Substitutions in a minibinder against a DUF1569 protein

The binder covered a largely hydrophobic surface on a DUF1569 domain-containing protein from a Planctomycetaceae bacterium. This surface ran from a helical stretch rich in aliphatic and aromatic side chains to neighbouring loops and a group of histidines. All structures and binding outcomes here were predicted by computer, and none was measured.

Target sequence: MSSGKKVLQGIGMATKISRRRSLTYASLDEFLEDARRLVAAEVTTVGGWSFAQILDHLAFTINASIDGFSFRGAWLIRVFVAPLLKNRMLNSPMKPGFRVPRRAAAHLPPPDTTLEKAREKLEHAIRRLAQTSPAAAHPYLGSLTAEEWVRLHLRHAELHMSFVVPVHDTQSVTNKQTRP

Starting binder sequence: SEEENIRINSQSQKDLKKLEDMHAELEKMEEDSEEYKALKKFFLEQLKIFADNFYPVLPALFN

This is the structural model for those sequences.
């Protein structure tokens, strides 16, 4: 449980609250198409990561499904708990609402990553996944088939991409590409 | 091996510890005893509750 600030904030401080998108990706191609559209658009993010950081993080986890993770979950969770959760993790939307300390996160995307570098990393990772079977063990779920890994990547992408929101509510048709 | 200490929330850590203690007790018992059967049933019930409470935390550990 993060140290919540108890917030009532602070809508005035945090700007207007943008609602998260509701997403379902049927394939990695759909995910990548959405990412490409948003890279070409003006967006905001609702959470604490920039869009570039989100893409870098998703690329990292896709690569780790091929290359391996640097940690394992506690054995009791792996042996007894993870089997009870596997179907939900693969087939149900991941829910936000928990915060973990940054030092507890499996990966912290660099704060200075650029959107173009992150997009290139993501596209490369997805291409790798198409060419190389993801054979790494999940830190909690253990061995997954390639199909199961892809499903998990889609649910994970849905969660993080839901925080990326196009800024079209405040734009008119005059918000054209000819502006500097 | 050294598990990376990816923190889970403090309530999940407390509940995990209780489950670990129950499992350790079960290992000391005769499996055909009534005490074992009762504790094993309780352990499995508590595992299911833990799983339901842990599920929302698991994706956050990859944020």
């Amino acid at each position: 449980m993060s140290s919540g600030k108890k917030v009532l904030q602070g809508i005035g401080m945090a700007t207007k609250i943008s609602r998260r998108r509701s997403l379902t990706y049927a394939s990695l191609d759909e995910f990548l198409e959405d990412a490409r559209r948003l890279v070409a658009a003006e967006v905001t993010t609702v959470g604490g990561w920039s869009f570039a950081q989100i893409l870098d993080h998703l690329a990292f986890t896709i690569n780790a499904s091929i290359d391996g993770f640097s940690f394992r979950g506690a054995w009791l969770i792996r042996v007894f708990v993870a089997p009870l959760l596997k179907n939900r993790m693969l087939n149900s939307p991941m829910k936000p609402g928990f915060r973990v300390p940054r030092r507890a996160a499996a990966h912290l995307p660099p704060p200075d990553t650029t959107l173009e570098k992150a997009r290139e990393k993501l596209e490369h990772a997805i291409r790798r996944l198409a060419q190389t079977s993801p054979a790494a063990a999940h830190p909690y779920l253990g061995s997954l088939t390639a199909e199961e890994w892809v499903r998990l990547h889609l649910r994970h992408a849905e969660l993080h991409m839901s925080f990326v929101v196009p800024v079209h509510d405040t734009q008119s048709v005059t918000n054209k590409q000819t502006r500097p | 091996s050294e598990e990376e200490n990816i923190r889970i929330n403090s309530q999940s850590q407390k509940d995990l510890k209780k489950l670990e203690d129950m499992h350790a007790e079960l290992e000391k018992m005769e499996e055909d005893s009534e005490e074992y059967k009762a504790l094993k049933k309780f352990f499995l019930e508590q595992l299911k509750i833990f799983a339901d409470n842990f599920y929302p935390v698991l994706p956050a550990l990859f944020n």

The binder had 63 residues and two helices, the second making most of the initial contacts. Each variant was made from the running best and compared with it, beginning with the starting design.

1. Binder isoleucine 6 was changed to leucine and alanine 51 to serine. Ile6 had no steady target contact, while Ala51 lay against target Leu84 and Leu85. Predicted binding was greatly reduced, and the variant could not be placed reliably on the target. A hydroxyl may be poorly suited to those leucines, although the two substitutions were not separated.

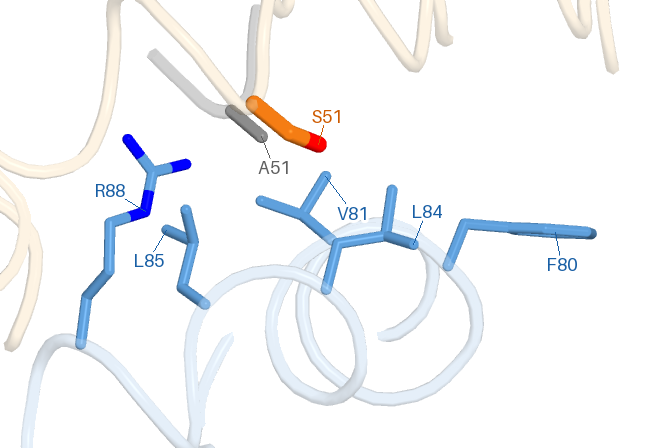
Alanine 51 to serine near target Leu84 and Leu85, with the old side chain gray, the new one orange and target residues blue. Throughout, dashed lines are the polar contacts of just the one model drawn; only those that persist from model to model count as bonds in the text.

2. This variant changed binder arginine 7 to glutamate and leucine 58 to proline. Arg7 made no consistent contact, and Leu58 touched target Met89 and Tyr140. It was predicted to bind far worse, with no dependable bound structure. Proline lacks a backbone amide hydrogen and may have distorted the end of the second helix.

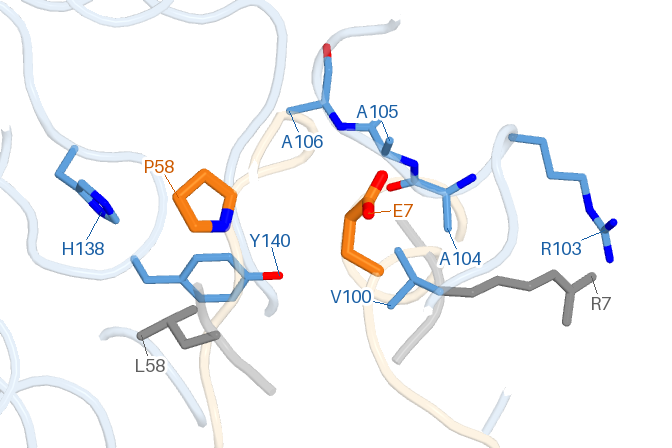
Leucine 58 to proline and arginine 7 to glutamate, overlaid on the earlier pose near target Ala106, His138 and Tyr140.

3. Binder isoleucine 6 went to valine and tyrosine 55 to tryptophan. Only Tyr55 had steady partners, target Leu85, Arg88 and Met89. Predicted binding was sharply reduced, and the binder's placement became uncertain. The larger indole ring may not have fitted the tyrosine's space.

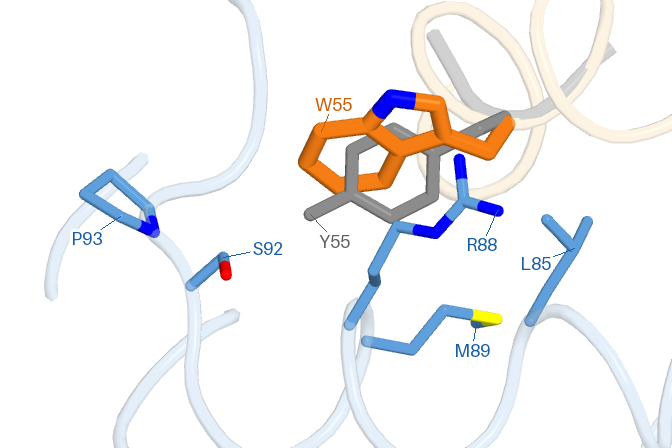
Tyrosine 55 to tryptophan beside target Leu85, Arg88 and Met89.

4. Binder asparagine 5 was changed to phenylalanine and leucine 47 to valine. Asn5 had no regular partner, and Leu47 rested on target Phe80. Predicted binding was greatly improved, making this the running best. Phe5 met target Phe98, Val100, Pro101 and Ala104, and its binder neighbours Glu4 and Ile6 joined the same patch. Val47 touched target Val81 as well as Phe80. The new ring plausibly anchored the first helix on a hydrophobic loop, though the valine may also have contributed.

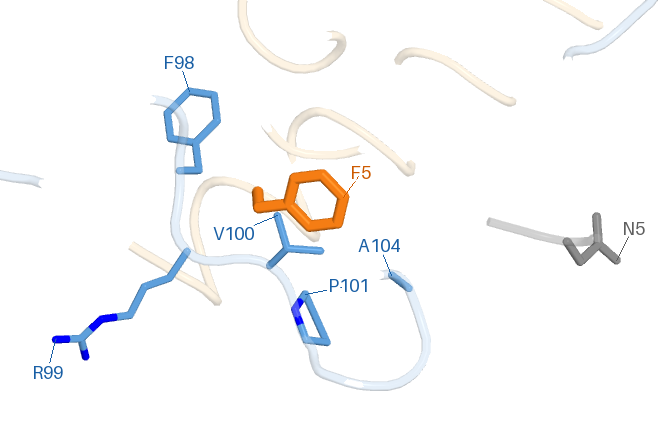
Asparagine 5 to phenylalanine near target Phe98, Val100, Pro101 and Ala104, with the earlier binder overlaid.

5. The single substitution was leucine 44 to alanine, at a binder position in the second helix without steady target contact. Predicted binding was essentially unchanged, and the running best kept leucine. Ala44 also stayed off the target, which probably explains the tolerance despite some packing lost elsewhere.

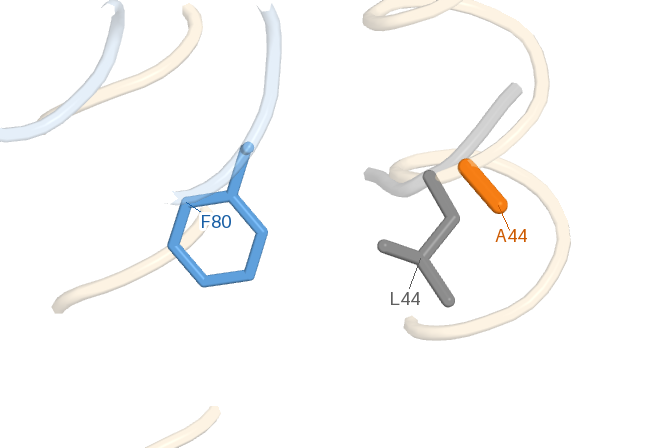
Leucine 44 to alanine, shown with target Phe80.

6. In the binder's first helix, leucine 19 was shortened to valine. Leu19 had leaned on target Leu76. The variant was predicted to bind much worse. Val19 still reached Leu76, but distant binder residues lost contacts with target Phe98 and Ala106. The local contacts did not explain the drop; valine's shorter reach or lower helix propensity may have altered how the binder sat.

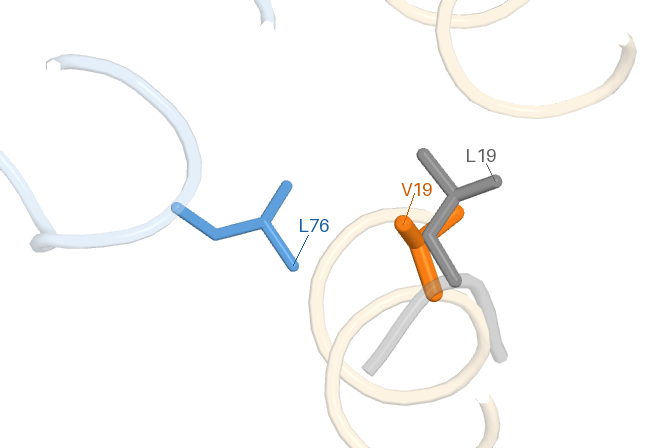
Leucine 19 to valine beside target Leu76.

7. Binder phenylalanine 54 went to valine and leucine 61 to lysine. Phe54 had touched target Ile77 and Tyr140, while Leu61 formed a backbone hydrogen bond with target Ala106. Predicted binding was reduced. Lys61 preserved that bond, but Val54 only grazed target Val81, suggesting that it was too small to replace the ring.

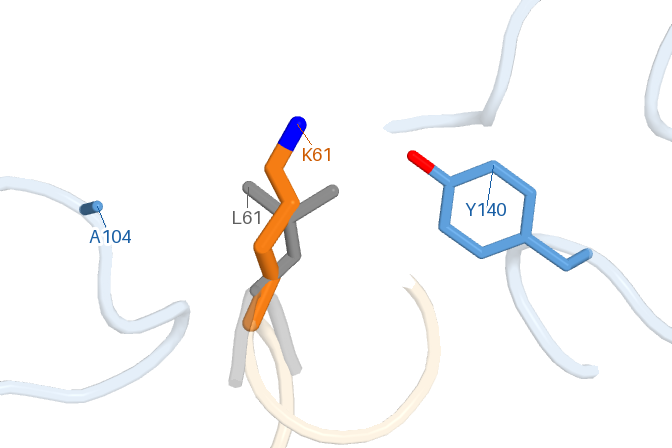
Leucine 61 to lysine near target Ala104 and Tyr140.

8. This variant changed binder valine 47 to leucine and phenylalanine 54 to isoleucine. Val47 had contacted target Phe80 and Val81, and Phe54 had spanned target Ile77 and Tyr140. Predicted binding was much reduced, and no reliable complex emerged. Either substitution could have disturbed the second helix's hydrophobic face.

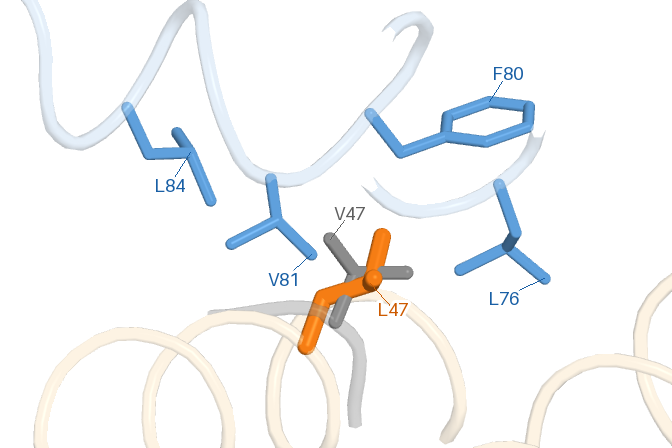
Valine 47 to leucine near target Phe80 and Val81.

9. Binder alanine 51 was changed to isoleucine and proline 56 to leucine. Ala51 had sat against target Leu84 and Leu85, and Pro56 against target Phe98. The result was predicted to bind far worse, with its position on the target unresolved. Isoleucine may have crowded a tight spot, or losing proline may have reshaped the backbone.

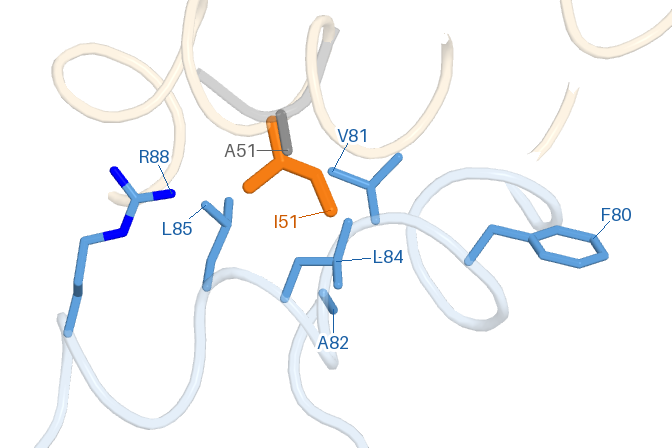
Alanine 51 to isoleucine, overlaid on the earlier pose near target Val81, Leu84 and Leu85.

10. Binder histidine 23 went to isoleucine and phenylalanine 62 to methionine. His23 had touched target Trp75 and Phe80, while Phe62 lay among target Phe69, Phe71, Ala106, His138 and Pro139. Predicted binding was strongly reduced. Ile23 kept its partners and added target Leu76, Met62 exchanged Ala106 for target Tyr140, and binder Leu61 lost its backbone hydrogen bond. That loss, or a poorer fit of isoleucine against the aromatic rings, may have outweighed the added packing.

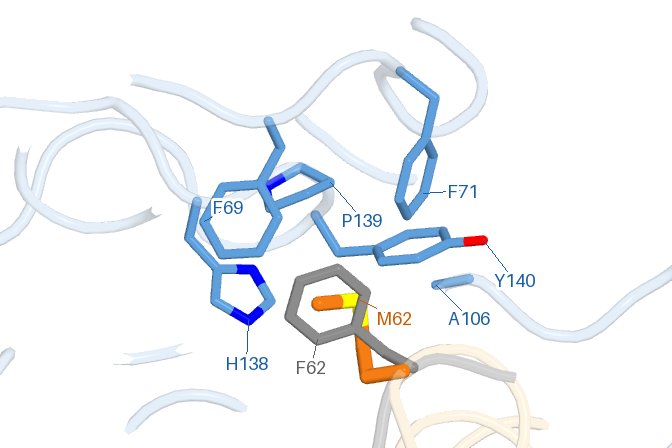
Phenylalanine 62 to methionine among target Phe69, Phe71, His138, Pro139 and Tyr140.

11. The binder substitutions were valine 47 to leucine and alanine 60 to glycine. Val47 had met target Phe80 and Val81, and Ala60 had met target Phe98. This variant was predicted to bind much worse. Leu47 retained only Phe80, and Gly60 merely brushed target Phe98 and Val100. Looser packing at both sites and glycine's flexibility were plausible causes.

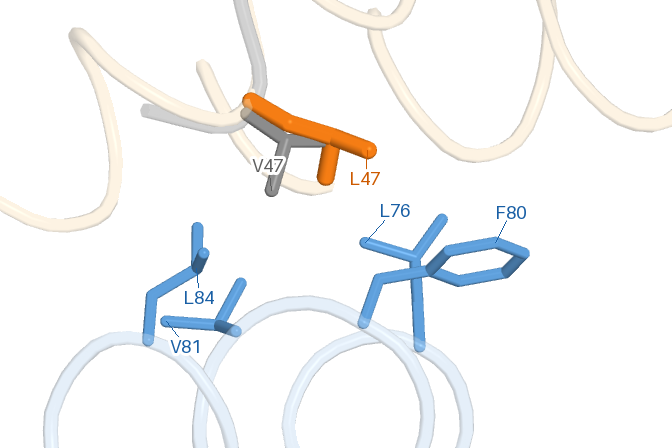
Valine 47 to leucine with target Leu76, Phe80, Val81 and Leu84.

12. Binder isoleucine 8 was changed to valine and phenylalanine 54 to isoleucine. Ile8 had touched target Phe98, and Phe54 target Ile77 and Tyr140. Predicted binding was reduced. Val8 stayed on Phe98, whereas Ile54 met target Leu85 in place of the ring's partners, and other contacts with the Phe98 loop disappeared. As in variant 7, a branched aliphatic side chain seemed unable to span the same gap.

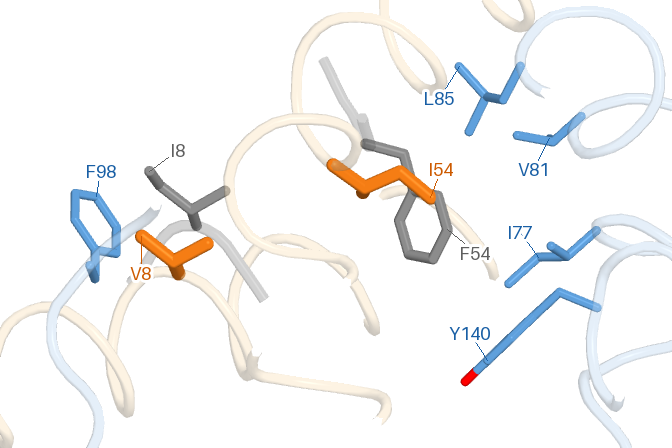
Phenylalanine 54 to isoleucine and isoleucine 8 to valine, with target Ile77, Leu85, Phe98 and Tyr140.

13. Binder leucine 58 went to lysine and asparagine 63 to tyrosine. Leu58 had contacted target Met89 and Tyr140. The terminal Asn63 had touched target Met94 and His156, with backbone hydrogen bonds to target His57 and His160. Predicted binding was greatly reduced. Lys58 found no steady partner, and Tyr63 lost the His160 bond. A charged side chain probably suited the leucine's hydrophobic site poorly, though the tyrosine may have added to the cost.

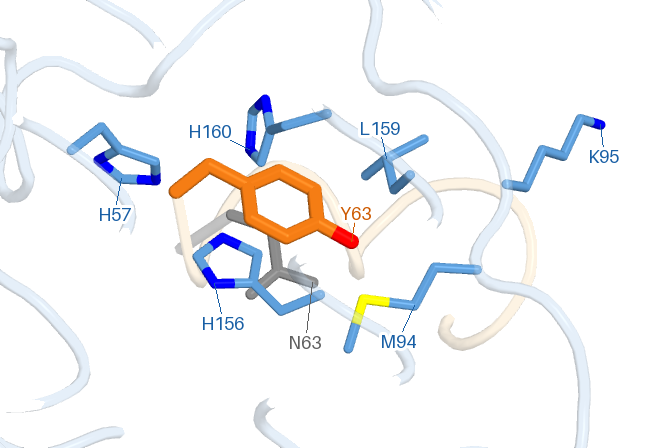
Asparagine 63 to tyrosine near target His57, Met94, His156 and His160.

14. Binder leucine 58, which lay against target Met89 and Tyr140, was changed to aspartate on its own. The variant was predicted to bind far worse. The binder shifted, Asp58 formed hydrogen bonds with target His57, His156 and His160, and the first helix lost contacts with target Val100 and Pro101. The new polar bonds apparently could not repay the lost hydrophobic packing.

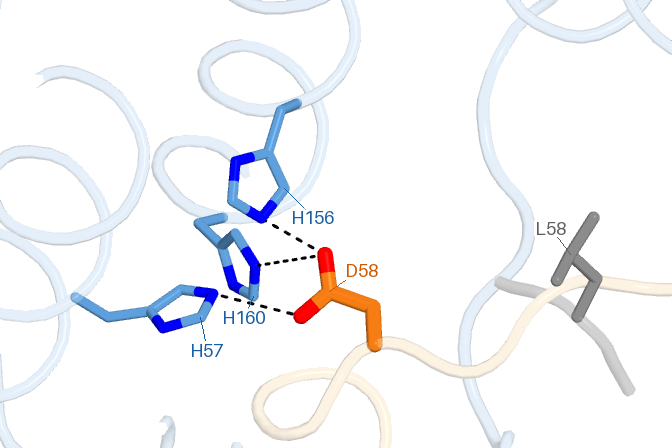
Leucine 58 to aspartate near target His57, His156 and His160, with the earlier binder overlaid.

15. This variant changed binder isoleucine 8 to arginine and phenylalanine 62 to methionine. Ile8 had touched target Phe98, and Phe62 had occupied the site around target Phe69, Phe71 and Pro139. Predicted binding was improved, and both substitutions entered the running best. Arg8 remained against Phe98, possibly allowing a cation–π interaction. Met62 again exchanged target Ala106 for Tyr140, and binder Leu61 again lost its hydrogen bond. Because variant 10 shared those last changes, its drop may have come from position 23, although methionine was never tested alone.

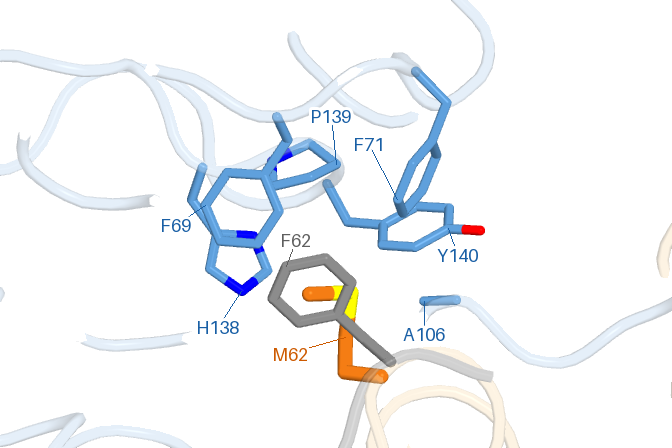
Phenylalanine 62 to methionine with target Phe69, Phe71, Ala106 and Tyr140.

16. Binder lysine 48 went to leucine and leucine 58 to phenylalanine. Lys48 had only skimmed target Leu84, while Leu58 contacted target Met89 and Tyr140. Predicted binding was reduced. Leu48 settled against Leu84 and Phe58 added target His138 and Leu141, but binder Leu61 lost contact with Tyr140. The larger ring may have displaced this neighbour.

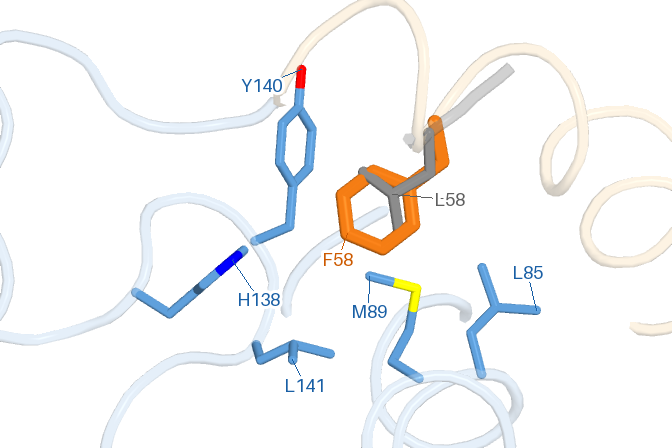
Leucine 58 to phenylalanine among target Met89, His138, Tyr140 and Leu141.

17. Binder proline 59, in slight contact with target Lys95, was changed to glutamine. This variant was predicted to bind better and became the running best. Gln59 only grazed target Met94 and Lys95. However, binder Ala60 regained target Phe98, and binder Leu61 touched target Ala104 and recovered its backbone bond to Ala106. The benefit was probably indirect, with the helix end settling more easily without this proline.

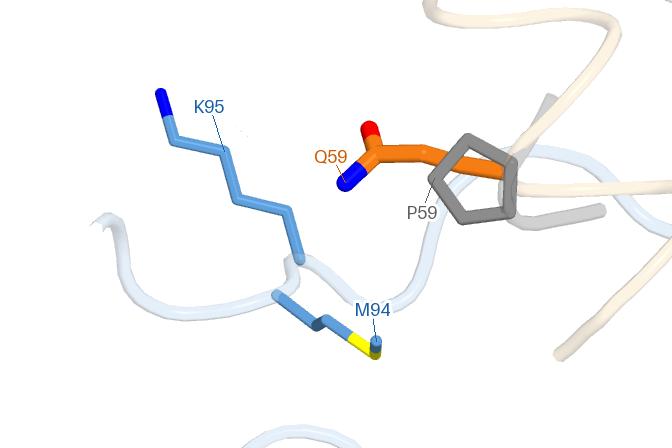
Proline 59 to glutamine beside target Met94 and Lys95.

Variant 17 was the best overall and was predicted to bind far better than the start. It carried the new binder residues Phe5, Arg8, Val47, Gln59 and Met62, and its interface was modelled with confidence.

Final binder sequence: SEEEFIRRNSQSQKDLKKLEDMHAELEKMEEDSEEYKALKKFFLEQVKIFADNFYPVLQALMN

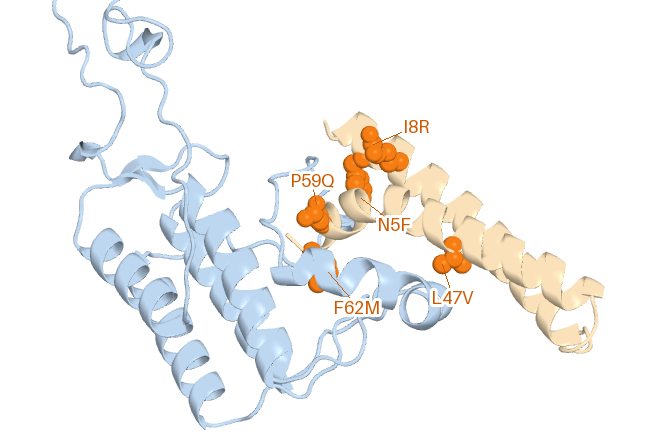
The final complex, with the target pale blue, the binder pale orange and side chains that differ from the start as orange spheres.

The predictions favored a binder that covered both the target's helical patch and its loops with well-fitted hydrophobic side chains. On the helical patch, this meant binder Leu19 against target Leu76, a compact Val47 against target Phe80 and Val81, and a small Ala51. It also meant keeping the binder's rings at His23, Phe54 and Tyr55, with Leu58 between target Met89 and Tyr140. At the loops, the favored combination placed an aromatic Phe5 and a long Arg8 on target Phe98, Met62 beside target Phe69 and Phe71, and glutamine in place of proline at binder position 59.

The predictions argued against shortening binder Leu19, replacing Phe54 with a branched aliphatic residue, enlarging positions 51 or 55, and putting charge, proline or a bulky ring at position 58. Most of these preferences came from paired substitutions and remain tentative. The most direct evidence favored leucine over valine at 19, leucine over aspartate at 58, and glutamine over proline at 59.